Reading a nanobody against a Paraburkholderia methyltransferase, one edit at a time

Let's start on the target's side. The surface the binder covers has an exposed strand, a greasy patch between that strand and nearby helices, and a rim with both acidic and basic side chains. The protein is a methyltransferase from Paraburkholderia, possibly a single domain of it. Enzymes of this family transfer methyl groups onto other molecules. The binder is a nanobody, a single antibody domain that makes contact through three loops: CDR1, CDR2 and CDR3.

Every structure here, and every change in binding, is computed by a model; none of it has been measured at the bench.

Here is the target: MKDGQIDANLRALYRALRPGGILGVEEHRARPGTALQQMIDTGYVTKDYVIEHAKAAGFTLSGRSEINADTRDTKDYPHGVWSLPSTYTGGDVDRARYAAIGESDRMTLKFVKAQ

And here is the nanobody we start from, numbered straight along the chain: QVQLVESGGGSVQAGGSLRLSCAASGNISSNVIYGWFRQAPGKEREGVAALLTRYGTTYYADSVKGRFTVSLDNAKNTVYLQMNSLKPEDTALYYCAAIHSGFFAFPGGGFGYAYWGQGTQVTVSA

Computed backbone of the complex, before any changes:
Amino acid sequence: MKDGQIDANLRALYRALRPGGILGVEEHRARPGTALQQMIDTGYVTKDYVIEHAKAAGFTLSGRSEINADTRDTKDYPHGVWSLPSTYTGGDVDRARYAAIGESDRMTLKFVKAQ
Amino acid sequence: QVQLVESGGGSVQAGGSLRLSCAASGNISSNVIYGWFRQAPGKEREGVAALLTRYGTTYYADSVKGRFTVSLDNAKNTVYLQMNSLKPEDTALYYCAAIHSGFFAFPGGGFGYAYWGQGTQVTVSA
């Protein structure tokens, strides 16, 4: 996620959708309270950040799920979320550790454009 | 890193059925989200169906509800679109698309989807 474009992108998407349209979010979850710069640097974003910005664009939160949660994801890697499978940005460094973690801890959210 | 190949398109008379297939290969996340989109000549691409594989949720555009069904064969990484009661207005180039993570919209034009097939033509004659 690139800072400075999320609100513009969300507002453009909101304008393009008809009432009843869906915004889905499947995103790497940061610990609550993670600062914006750290989110940019690591590729993890907080659930609150996503909800706040989607609501500011006009969307209504209509659902959430923990189906893609992963408590093994410590979120503290030198190459951010891209250290994990299948990206492995660190190459062979700590590869067995990252393989044992698997895919990142993710939020699953659904928003609607209500009328 | 994901490749999508559509098949199953063709010509049918109104009222007929077709089943489209989308074979996915490459580094596919267990939480992949698939979408089917279509584009008729002179129109913008529009979402037809979506499947959130881990959650099991499906979405359909109002124009196809009750007629189209999306499904997944997880063992084959193949997504299907069963199209029944076809109408001339269903004539379009149909695309399969996928996203592993991020923001996506439905029925939108495909915002957020990172991987796309080349499309398969469906033609429905009166």
């Amino acid at each position: 996620m690139k800072d400075g474009q999320i609100d513009a992108n969300l507002r453009a998407l909101y304008r393009a959708l008809r009432p009843g349209g869906i915004l889905g979010v499947e995103e790497h979850r940061a610990r609550p309270g993670t600062a914006l710069q750290q989110m940019i640097d690591t590729g993890y974003v907080t659930k609150d950040y996503v909800i706040e910005h989607a609501k500011a664009a006009g969307f209504t939160l209509s659902g959430r799920s923990e189906i893609n949660a992963d408590t093994r994801d410590t979120k503290d890697y030198p190459h951010g979320v891209w250290s994990l499978p299948s990206t492995y940005t660190g190459g062979d460094v700590d590869r067995a550790r990252y393989a044992a973690i698997g895919e990142s801890d993710r939020m699953t959210l659904k928003f609607v454009k209500a009328q | 890193q994901v490749q999508l190949v559509e098949s199953g398109g063709g010509s049918v008379q109104a009222g007929g059925s077709l089943r489209l297939s989308c074979a996915a290969s490459g580094n596919i996340s267990s939480n992949v989200i698939y979408g089917w989109f279509r584009q008729a000549p002179g129109k913008e691409r529009e979402g037809v169906a979506a499947l959130l594989t881990r959650y099991g949720t499906t979405y359909y555009a109002d124009s196809v509800k009750g007629r189209f069904t999306v499904s997944l064969d997880n063992a084959k990484n193949t997504v299907y679109l069963q199209m029944n009661s076809l109408k001339p207005e269903d004539t379009a180039l149909y695309y399969c698309a996928a996203i592993h993570s991020g923001f996506f919209a439905f029925p939108g034009g495909g915002f957020g989807y990172a991987y796309w097939g080349q499309g398969t033509q469906v033609t429905v004659s009166a």

In the starting pose, CDR3 does the central work. The backbones of binder residues G102, F104 and F106 hydrogen-bond to the backbones of target residues E26, G24 and I22 along the strand. Between them, binder F103 fills a pocket of target I6, L10, L23, V25 and V50. Binder A105 sits on target L17, and binder F111 on target L13. CDR1 reaches target E103, N68 and R106, while CDR2 lies over target I67, I22 and K110. Each round edits the running best, and we ask what happens to it.

The first round is in CDR3. S101A, binder against the target: a large predicted regression from the running best. S101 lies only lightly against target E26, E27, H28 and R106, and with alanine the model finds no docking it trusts. Such light contacts hardly account for so big a drop. The edit does remove a hydroxyl from a polar neighborhood, and that may matter. S101 stays.

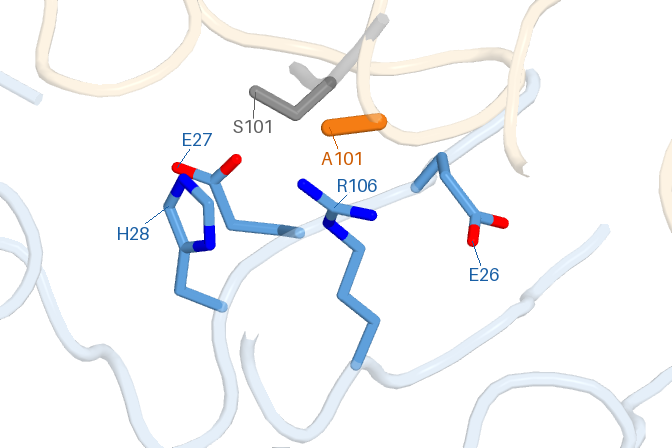
S101A, with the old side chain in gray, the new one in orange and target residues E26, E27, H28 and R106 in blue, the variant laid onto the earlier design's pose. Throughout, dashed lines are the polar contacts of just the one model drawn; the description keeps to bonds found in a majority of the models.

Next, a pair in CDR1: N27S with S29H. Together they are predicted to be roughly neutral for binding. Residue 27 grazes target S86 before and after. S29 hydrogen-bonds to target E103, whereas H29 rests against it, and binder Y59 loses its packing on target K110. Histidine is bigger but still polar, which probably suits an acidic neighbor well enough. The running best is unchanged.

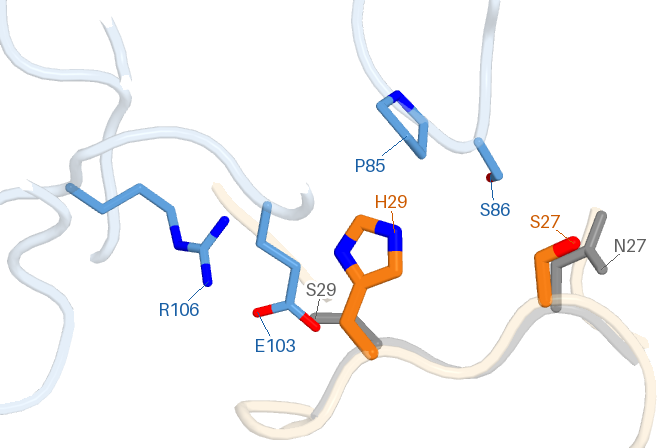
N27S and S29H beside target residues P85, S86, E103 and R106.

Now Y55L in CDR2 and G102L in CDR3. Seemingly, this variant's affinity for the target is far lower than the running best's, as the model has it. Y55 had packed on target S65 and I67, and G102 had bonded through its backbone to target E26 and E27. The variant has no dependable pose, so those contacts can't be counted on. A bulky side chain where glycine had none is a likely culprit, but the round doesn't separate the edits. Neither is kept.

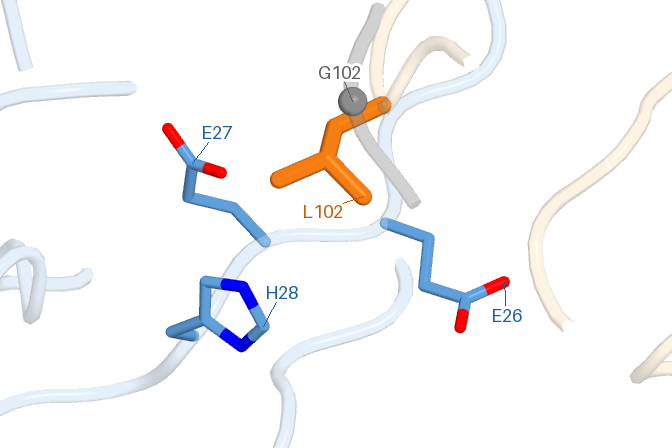
G102L beside target residues E26, E27 and H28.

Back in CDR3, F104I and F111I come together. If they go ahead, the running best will be roughly matched as a binder of the target, on the model's estimate. I104 keeps the backbone bond to target G24 and still packs there, and I111 still packs on target L13. Binder F103 picks up target E27, while S30 loses a hydrogen bond to E103. Isoleucine is also greasy, which probably explains the small effect. The phenylalanines stay.

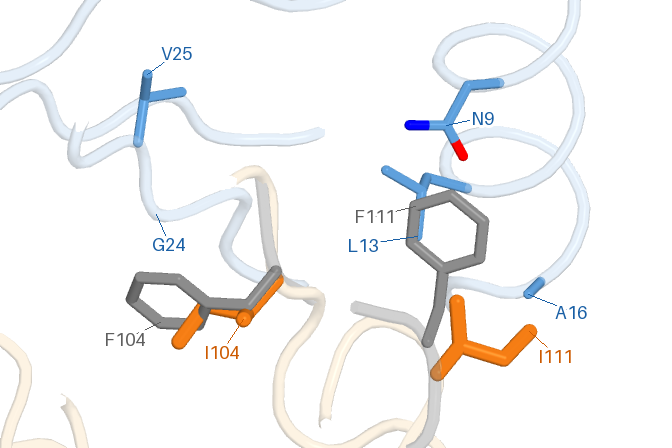
F104I and F111I beside target residues N9, L13, A16, G24 and V25.

Between those sites is A105H. This variant of the binder loses affinity, and the predicted loss is large. Alanine is a small side chain resting on target L17. With histidine there, the model can't settle on a placement. The likeliest reason is size, with added polarity against a greasy neighbor not helping. A105 remains in the running best.

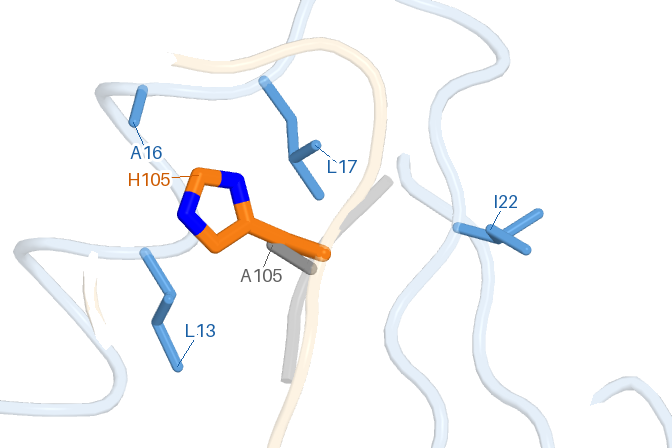
A105H beside target residues L13, A16, L17 and I22.

One residue back, we have F104Q. So, the F104Q variant versus the running best: the variant is predicted to bind much weaker. F104 had paired with target G24 through its backbone and packed on it, and the glutamine version gives no reliable pose. Glutamine is fairly long but polar and not aromatic, so lost greasy character is a fair guess. F104 stays.

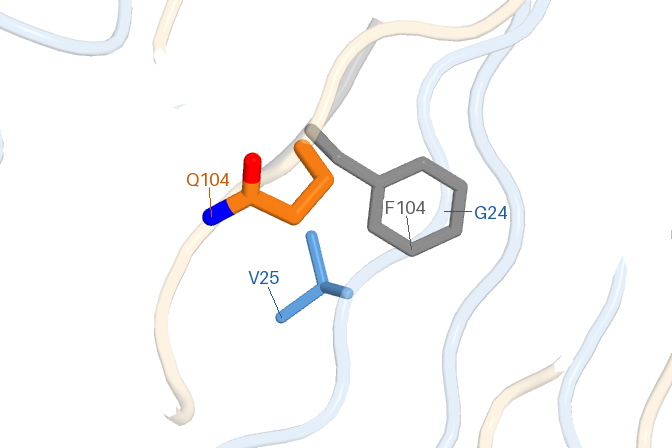
F104Q beside target residues G24 and V25.

Then S30L in CDR1 with R54E in CDR2, binder against the target: about no change from the running best, by prediction. S30 had held target E103 with both backbone and side chain; L30 has no steady partner, and neighboring S29 also lets go of E103. R54 had packed on target I67 and hydrogen-bonded to N68. E54 gives up that bond but packs on S65 and I67. The surviving packing may offset part of the loss. The running best keeps S30 and R54.

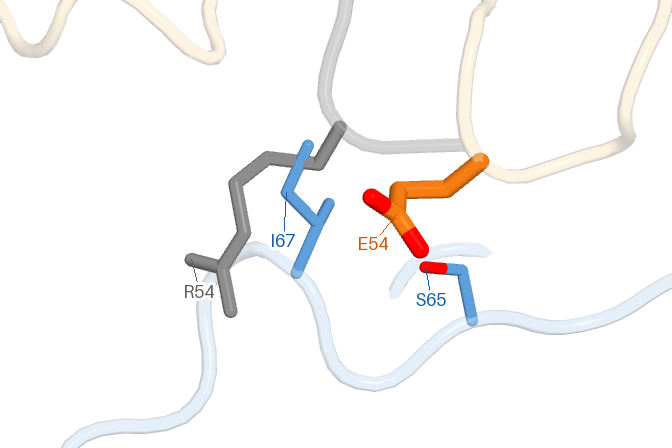
R54E beside target residues S65 and I67, with the old binder laid onto the new pose.

Still in CDR2, Y55S comes alone. It is predicted to be favorable for binding, a plain gain. What's curious is that Y55 packed on target S65 and I67, while S55 only brushes I67. On contacts alone we'd expect a loss, so they don't explain the result. Perhaps a small polar residue is simply easier to accommodate at this edge. Y55S is carried forward, and the running best now has S55.

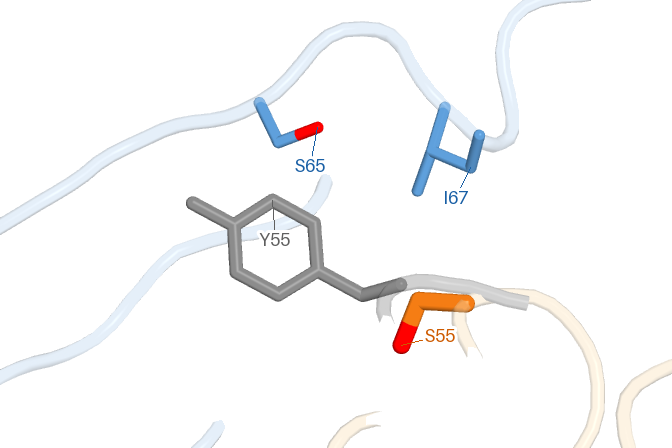
Y55S beside target residues S65 and I67.

At the far end of the strand pairing we try F106L. Seemingly, the variant's affinity for the target is lower than that of the running best, a plain predicted drop. L106 keeps the backbone bond to target I22. Elsewhere, binder N31 gains packing on E103, and S101 gains contact with E27 and H28, while A105 loses its packing on L13. The listed contacts don't really account for the drop; the loss of a larger, aromatic side chain may. F106 stays.

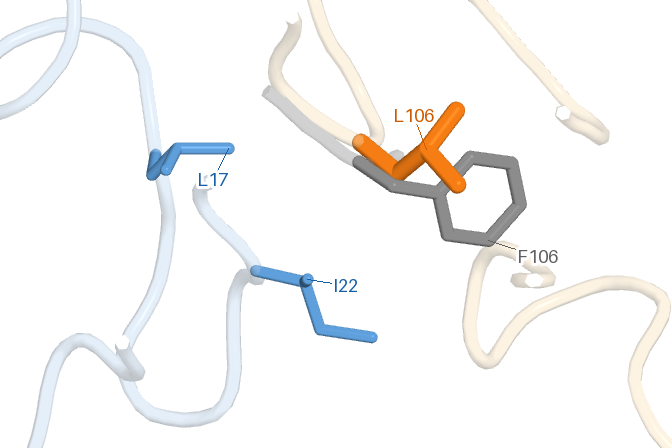
F106L beside target residues L17 and I22.

Y59R in CDR2 now joins A105S in CDR3. If they go ahead, the running best will be by far the better binder of the target, the model predicts. Y59 packs on target I22, and A105 on L13 and L17; the double variant has no trustworthy pose. Arginine brings positive charge to an area that includes target K110, a plausible problem. Serine is small but polar, and its share can't be singled out. Neither edit is kept.

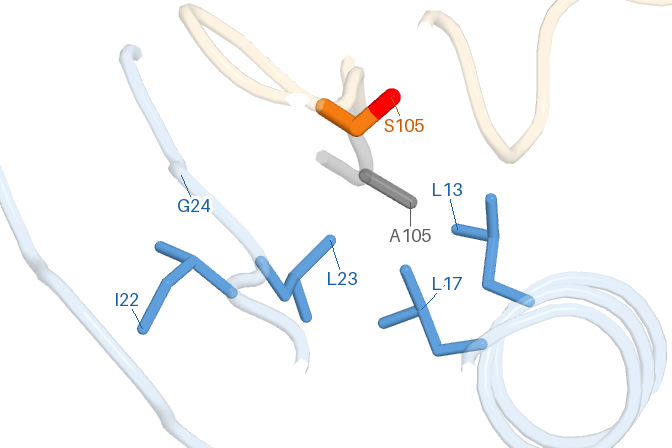
A105S beside target residues L13, L17, I22, L23 and G24.

S101Y and F103N are next, both in CDR3. This variant loses a great deal of affinity in the model's view. S101 had a hydrogen bond to target H28, and F103 filled the pocket of I6, L10, L23, V25 and V50. Now the pose falls apart. Polar asparagine is a poor match for that greasy pocket, and tyrosine is far bulkier than serine. Either could be responsible. The running best holds on to S101 and F103.

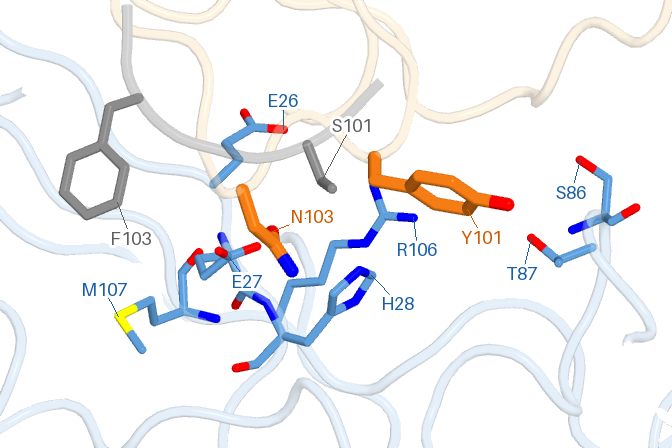
S101Y and F103N beside target residues E26, E27, H28, S86, T87, R106 and M107, the variant laid onto the earlier design's pose.

F106 comes up again, this time as F106R. So, the variant versus the running best: it is predicted to bind much weaker. F106 had its backbone bond to target I22, and with arginine no believable docking remains. Swapping an aromatic ring for a charged chain beside a greasy isoleucine probably carries a cost. F106 stays put.

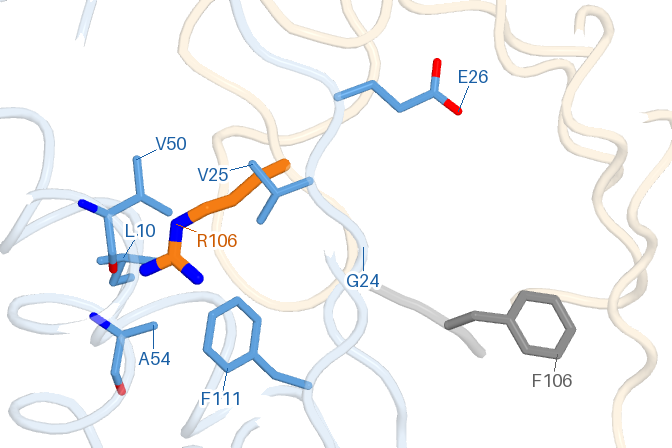
F106R beside target residues L10, G24, V25, E26, V50, A54 and F111, the variant laid onto the earlier design's pose.

Now S30R in CDR1 with F104Y in CDR3, binder against the target: a predicted improvement on the running best. R30 keeps its backbone bond to target E103 but loses the side-chain one, and it sits near R72, a like charge. Y104 holds the same backbone bond and packing on target G24. N31 gains packing on N68, and A105 loses L13. Tyrosine stays aromatic while adding a polar group, which may help, but the contacts don't say which edit matters. Both are carried forward, so the running best now has R30, S55 and Y104.

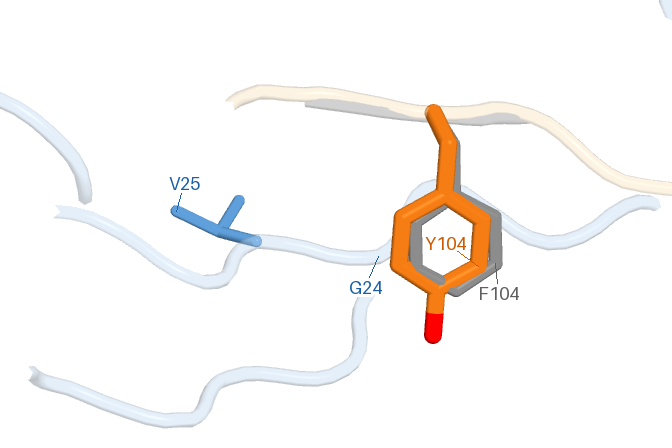
F104Y beside target residues G24 and V25.

G102V and F103I arrive together. They are predicted to be strongly unfavorable for binding. G102 had paired with target E26 through the backbone, and F103 still filled its greasy pocket. The variant has no secure pose. Isoleucine is greasy but smaller and not aromatic, and valine adds bulk at a glycine. The blame can't be divided. G102 and F103 stay.

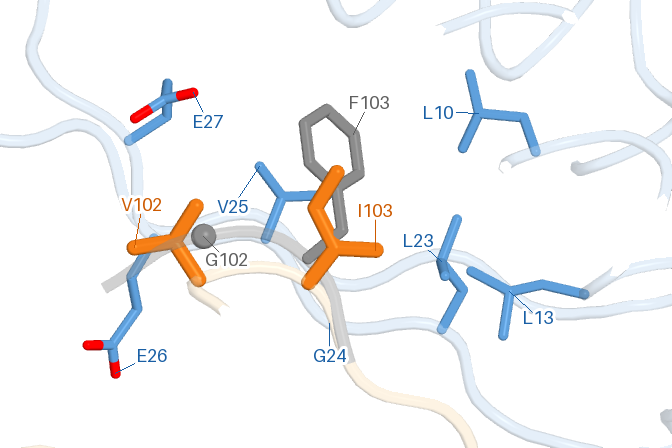
G102V and F103I beside target residues L10, L13, L23, G24, V25, E26 and E27.

Residue 105 returns as A105G. Seemingly, the variant's affinity for the target is about the same as that of the running best, by prediction. A105 packs on target L17; G105 only skims L13, L17 and I22, while R30 gains packing on E103. Losing one methyl group is a small change, which fits the small effect. The running best keeps alanine.

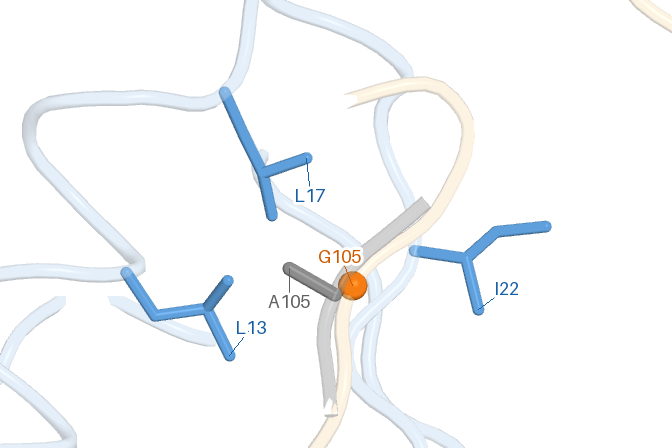
A105G beside target residues L13, L17 and I22.

Toward the end of CDR3 sits F111S. If it goes ahead, the running best will be more or less matched as a binder of the target, the model suggests. F111 packs on target N9 and L13, and S111 just touches L13. Giving up a whole ring at so little predicted cost suggests this contact adds little. F111 stays.

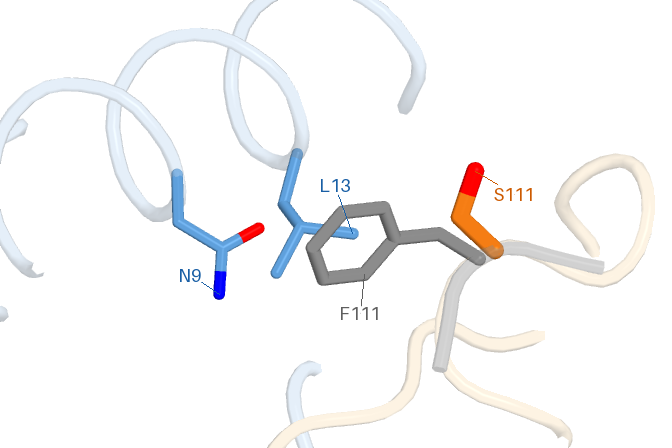
F111S beside target residues N9 and L13.

Residue 104 gets another turn, with Y104S. This variant loses affinity, and the model makes the loss large. S104 keeps the backbone bond to target G24 but not the packing. R30 gains packing on E103, while H100 loses its backbone bond to R106. Serine is small and polar, so the missing bulk is a reasonable explanation: here the backbone bond alone isn't enough. Y104 stays.

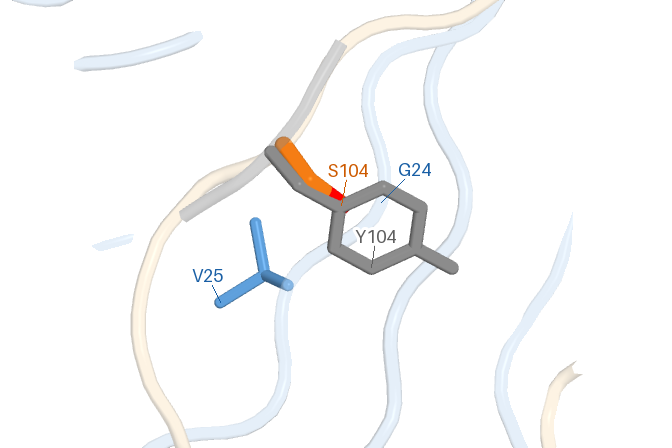
Y104S beside target residues G24 and V25.

Finally, N27D in CDR1 with Y104P in CDR3. So, the variant versus the running best: it is predicted to bind much weaker. N27 merely grazed target S86, whereas Y104 both paired with and packed on G24. No convincing pose survives. Proline is rigid and lacks the aromatic ring, so it's the natural suspect, though N27D came along too. The running best stands.

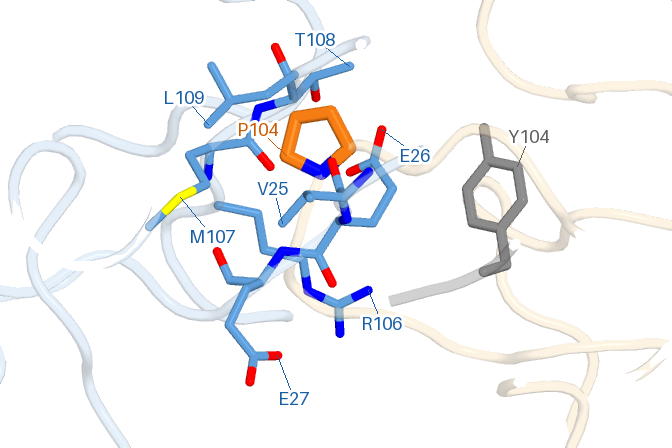
Y104P beside target residues V25, E26, E27, R106, M107, T108 and L109, the variant laid onto the earlier design's pose.

That leaves the best design overall: the start plus S30R, Y55S and F104Y, predicted to bind far better than the start, with a confidently modelled interface. Its sequence is: QVQLVESGGGSVQAGGSLRLSCAASGNISRNVIYGWFRQAPGKEREGVAALLTRSGTTYYADSVKGRFTVSLDNAKNTVYLQMNSLKPEDTALYYCAAIHSGFYAFPGGGFGYAYWGQGTQVTVSA

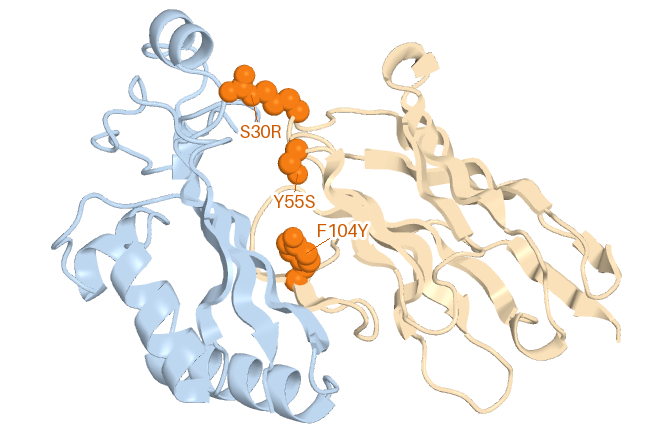
The whole final complex, target in pale blue and binder in pale orange, with the side chains that differ from the start as orange spheres.

So what does this target want from a binder? The predictions favor a CDR3 that pairs with the strand through residues 102, 104 and 106 and keeps greasy side chains where they meet the target. At 104, favor a large aromatic or greasy residue: tyrosine sits in the best design, isoleucine is tolerated alongside F111I, and glutamine and serine fail. At 106, keep phenylalanine; leucine costs something and arginine far more. At 105, stay small: glycine passes and histidine doesn't, while serine was only seen with Y59R.

Keep F103 in its pocket and G102 without a side chain, though their replacements always came with other edits, so that advice is less certain. Keep S101 too, since even alanine is predicted to hurt. Near K110, Y59 looks safer than a positive charge, again from a paired round.

The rim is more forgiving. Position 55 favors serine over tyrosine, and 111 accepts serine. In CDR1, arginine at 30 belongs to the best design, but its own contribution is unproven. What to avoid, above all, is polarity or charge in the greasy center, and bulk where the binder has glycine or alanine against the strand.